Minibinder design against a bacterial DUF1834 protein

The target was a bacterial DUF1834 domain-containing protein, possibly a single domain of it. Its site was a largely hydrophobic sheet face bordered by loops, a short helix and charged residues.

Target sequence: MIETIQDDIIAQLAKISGIKSVGTWQGDIDDLLKSPQLLPALAIIYQGADFEKRAVIGINKADLQMSFLIVLVSRNFRSREAGASSAYTIIEASRNYLIGHKIAAYGYLWPVKEELLSAEGGFLVYGLSYRISTDIIATEPLPAG

The starting binder had 74 residues and laid two helices and their connecting loop across this face.

Starting sequence: NEDAPLSHREEKQILRAPFAMAREMQKAIRRLRRERRAAGAKTSLPSADAVMRAARPLVKPFIARIRQIRRENQ

All structures and binding effects here were computed, and no binder was made or tested. Each round made replacements in the template, the best binder so far.

Round 1. The change from I to F at position 66 seemed to do nothing for predicted binding. In the binder's second helix, I66 had rested on target F123. The larger ring kept that contact and reached target R75, but the extra reach brought no apparent benefit. The template stayed.

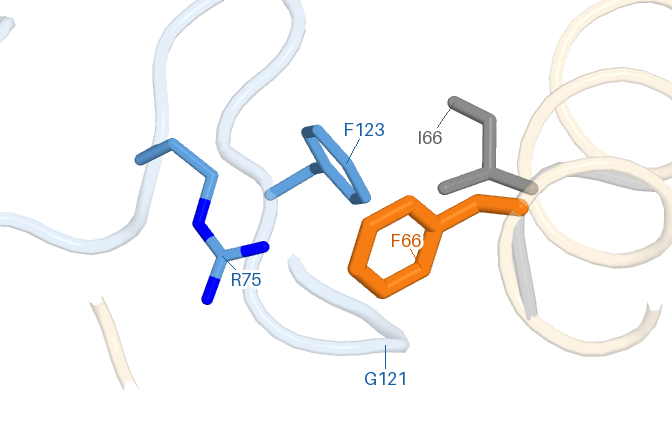
I to F at position 66 near target R75, G121 and F123, with the old side chain gray, the new one orange and target residues blue. In every panel, a dashed line is a polar contact in that particular model; the text counts only contacts that most of the models share.

Round 2. Relative to the template, I to V at position 66 made a far better predicted binder. Valine still touched target F123, and binder R67 gained a salt bridge to target E120. The smaller side chain may have let the helix settle, though the contacts hardly explained so large a gain. This became the template.

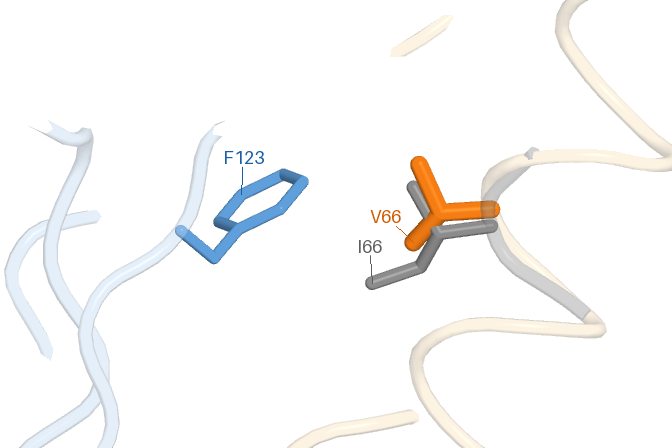
I to V at position 66 beside target F123.

Round 3. Together, E to K at position 11, M to N at 25 and Q to T at 26 tended to worsen predicted binding greatly. No reliable complex emerged. In the binder's first helix, E11 had grazed target P36 to L38, M25 and Q26 had covered target I45, and Q26 had hydrogen-bonded to target W25. Shorter polar residues may have left I45 exposed, but no replacement was isolated. None was kept.

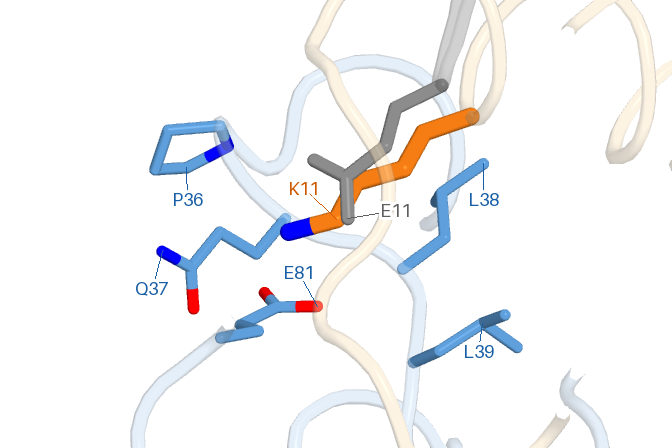
E to K at position 11, laid onto the earlier pose, near target P36, Q37, L38 and L39.

Round 4. For M to L at position 21, the prediction was a large regression from the template. Binder M21, in the first helix, had only brushed target V71, V73 and V125, and leucine made no lasting contact. The salt bridge from binder R16 to target D30 disappeared, as did binder V51's contact with target L69. Branching may have disturbed the helices' seating, so methionine stayed.

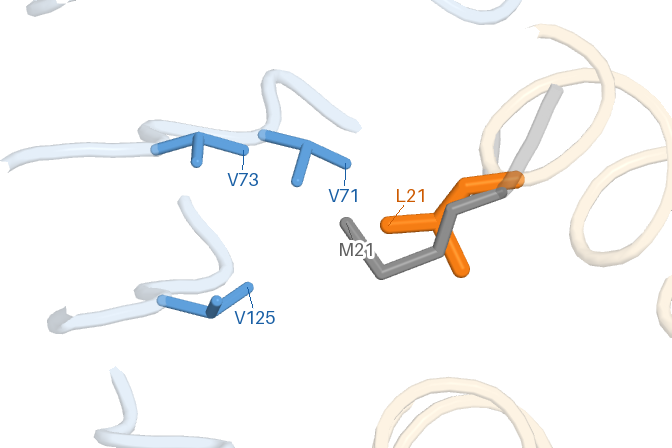
M to L at position 21 near target V71, V73 and V125.

Round 5. L to V at position 15, L to N at 45 and R to K at 56 jointly improved predicted binding. Binder V15 added target L32 to a hydrophobic patch with L33 and L38. In the connecting loop, N45 traded some packing for hydrogen bonds to the target's G48 backbone, D50 and S67. Binder K56 preserved the salt bridge to target E115, while the R67 bridge from round 2 vanished. Credit could not be divided, and all three entered the template.

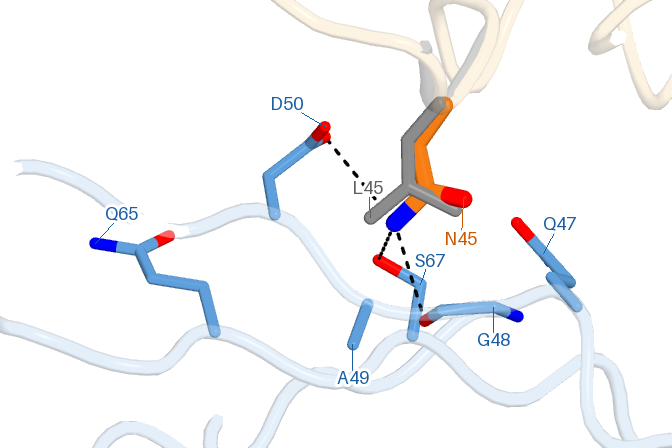
L to N at position 45 beside target Q47 to D50, Q65 and S67.

Round 6. Given E to Y at position 2, M to Q at 25 and R to L at 70, binding was expected to be greatly diminished. The complex could not be placed with confidence. Binder E2 had bonded to target R75 through its backbone, M25 had covered target I45, and R70 had sat near the like-charged R75. As in round 3, a polar residue at 25 was a suspect, but unproven. The template stood.

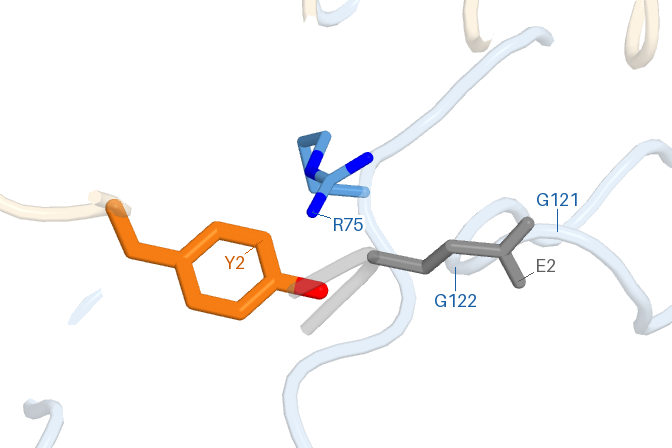
E to Y at position 2, laid onto the earlier pose, near target R75, G121 and G122.

Round 7. Changing N to T at position 45, V to N at 59 and K to N at 60 seemed to hurt predicted binding badly. No dependable binding arrangement was found. Binder N45 had hydrogen-bonded along the target strand around D50, V59 had lain against target S118 and V125, and K60 had scarcely reached target E120. Threonine's shorter reach or polarity at 59 could have been responsible. The set was dropped.

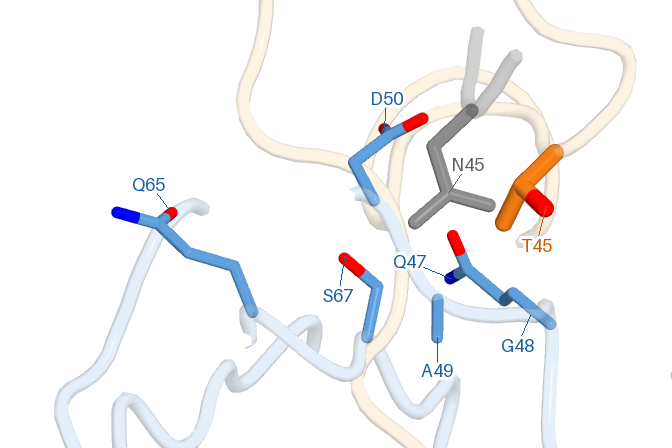
N to T at position 45, laid onto the earlier pose, beside target Q47 to D50, Q65 and S67.

Round 8. Against the template, I to V at position 63 gave an equivalent predicted binder. This second-helix residue had touched target E120, G121 and F123, and valine retained only E120. The lost packing apparently mattered little. The template kept I63.

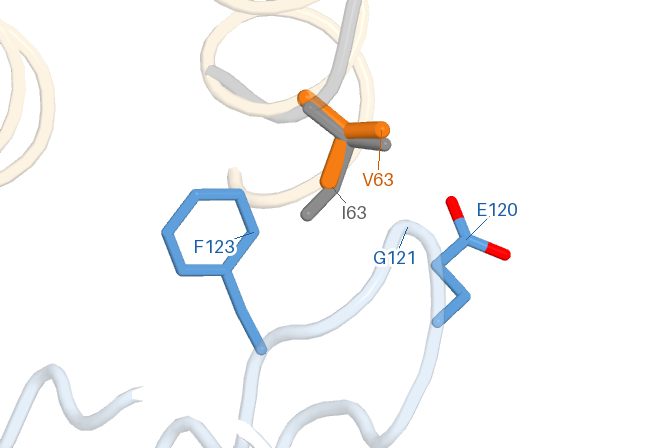
I to V at position 63 near target E120, G121 and F123.

Round 9. Next came P to F at position 18, which tended to improve predicted binding. Proline, in the binder's first helix, had touched only target V73. The ring spread across target A41, L42, A43, V71, L72 and V73, probably filling hydrophobic space, and removing proline may also have steadied the helix. Binder E2 gained a salt bridge to target R78. This became the template.

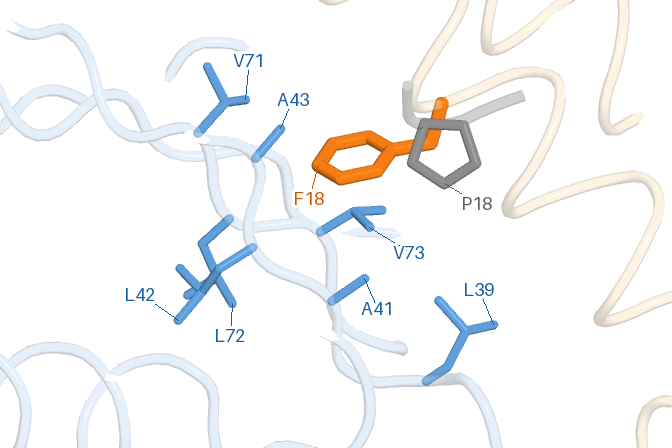
P to F at position 18 among target L39, A41 to A43 and V71 to V73.

Round 10. With V to W at position 15, Q to S at 26 and R to Y at 70, the predicted result was a steep regression. Binder W15 reached target L32 but lost L39. Binder S26 gave up target I45 and the hydrogen bonds to W25 and the Y46 backbone. Binder Y70 replaced a like-charge approach to target R75 with a hydrogen bond. Crowding at 15 or lost bulk at 26 may have outweighed that. None was carried forward.

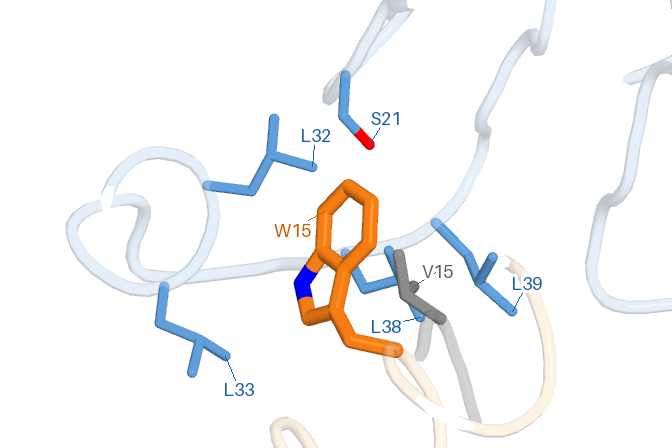
V to W at position 15 near target L32, L33, L38 and L39.

Round 11. H to W at position 8, E to Y at 11 and M to Y at 52 weakened predicted binding. Binder W8 lost target L38 and shifted its hydrogen bond from the P36 backbone to S35. Binder Y11 lost the bond to target L38's backbone. In the second helix, Y52 added hydrogen bonds to target G127, L128 and S129, but neighboring A48 and V51 lost packing. The rings may have been too bulky, and the template stayed.

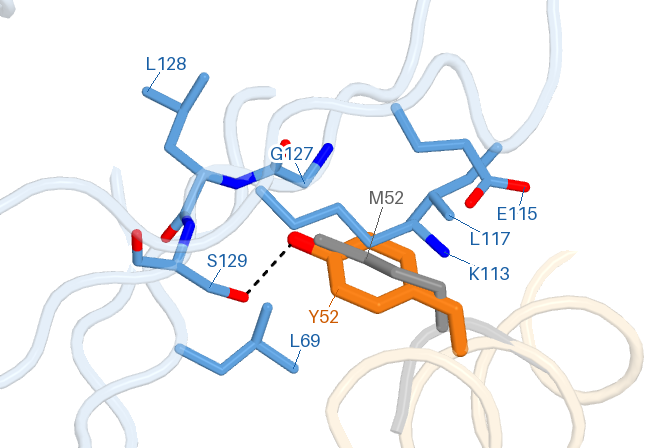
M to Y at position 52 among target L69, K113, E115, L117 and G127 to S129.

Round 12. Given N to L at position 45, expected binding was essentially unaltered. The restored leucine exchanged asparagine's side-chain hydrogen bonds for packing on target Q47 to D50 and S67, keeping the backbone bond to D50. Either chemistry seemed to serve, suggesting that round 5's gain owed more to its other replacements. N45 remained.

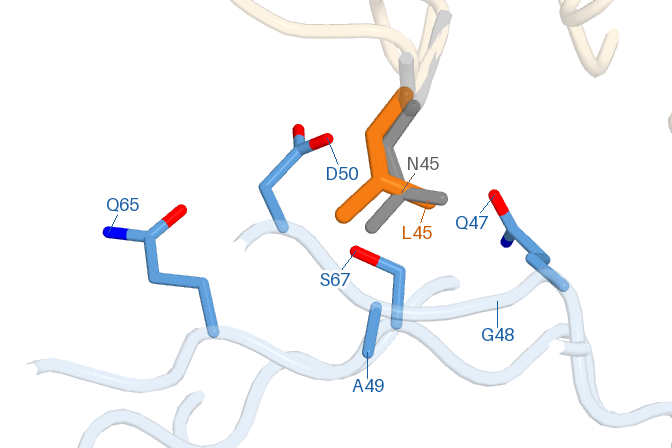
N to L at position 45 beside target Q47 to D50, Q65 and S67.

Round 13. The change from D to A at position 3 seemed neutral for predicted binding. In the binder's N-terminal tail, aspartate had touched target F77 and hydrogen-bonded to the R78 and S79 backbones. Alanine merely skimmed target R75, so those bonds appeared dispensable. D3 stayed.

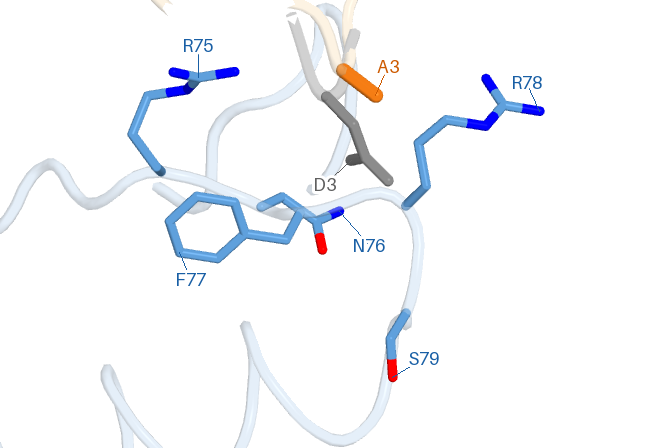
D to A at position 3 near target R75 to S79.

Round 14. Compared with the template, E to D at position 11 made a similar predicted binder. The shorter acid still touched target L38 but lost its hydrogen bond there and its contact with L39. These peripheral contacts probably contributed little. E11 was retained.

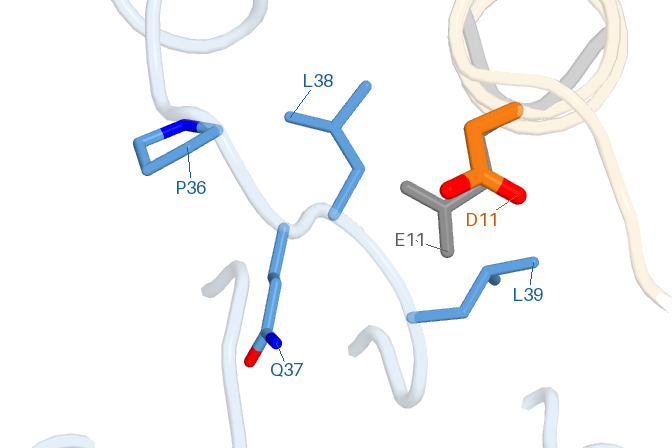
E to D at position 11 near target P36 to L39.

Round 15. Replacing Q with F at position 26 tended to leave predicted binding alone. The ring lost glutamine's hydrogen bonds to target W25 and the Y46 backbone but still covered W25 and I45. Coverage may therefore have sufficed here, which fitted the poor showing of sets containing the smaller T or S. The template kept Q26.

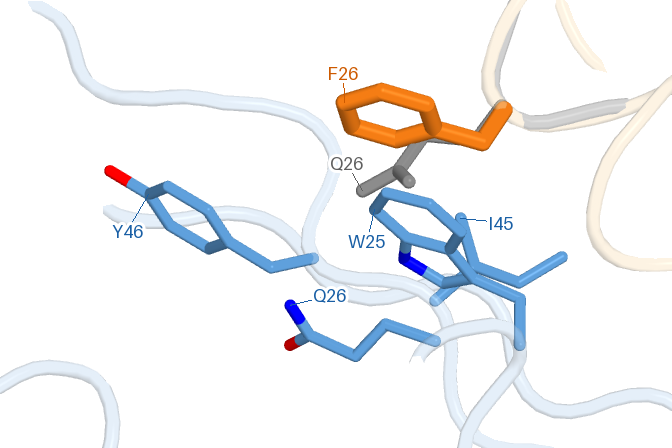
Q to F at position 26 beside target W25, Q26, I45 and Y46.

Round 16. For E to N at position 2, the prediction was no real change from the template. The binder's tail kept its backbone bond to target R75 and its contact with G122, but lost G121 and the salt bridge to R78. That charge pair seemed to add little. E2 stayed.

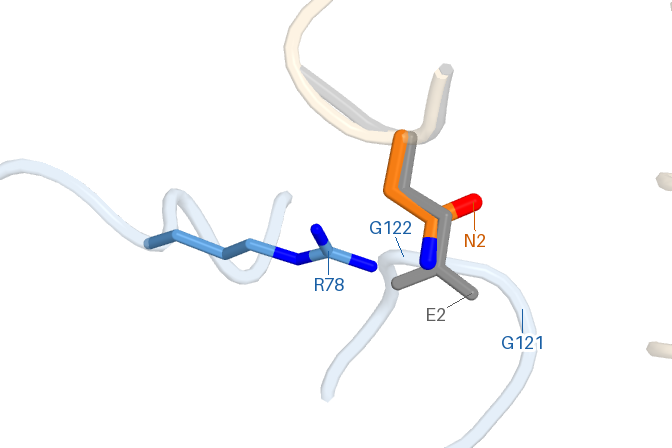
E to N at position 2 near target R78, G121 and G122.

The best design was the round 9 template, carrying V15, F18, N45, K56 and V66. It was predicted to bind far better than the start, with a confidently modelled interface.

Final sequence: NEDAPLSHREEKQIVRAFFAMAREMQKAIRRLRRERRAAGAKTSNPSADAVMRAAKPLVKPFIARVRQIRRENQ

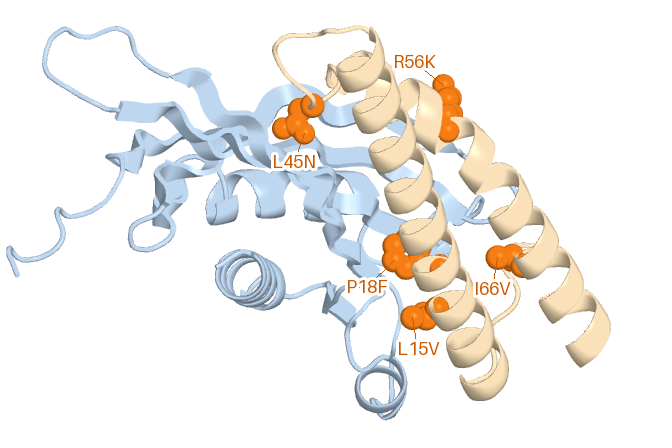
The final complex, with the target pale blue, the binder pale orange and side chains differing from the start as orange spheres.

The predictions favored hydrophobic side chains sized to their sites. The clearest preferences were binder F18 over target A43, V71 and V73, small V66 against target F123, and unbranched M21. With less direct evidence, they favored moderate nonpolar residues at binder 15, 25, 52 and 59, and Q or F at 26 to cover target W25 and I45. Either N or L served at binder 45, with a backbone bond to target D50. Salt bridges from binder R16, D49 and K56 to target D30, K113 and E115 accompanied this packing, while binder positions 2, 3, 11 and 63 tolerated smaller residues.

The predictions argued against leucine at binder 21. They also disfavored polar residues at 25 or 59, small ones at 26, threonine at 45 and large rings at 8, 11, 15 or 52, although these appeared only in combinations.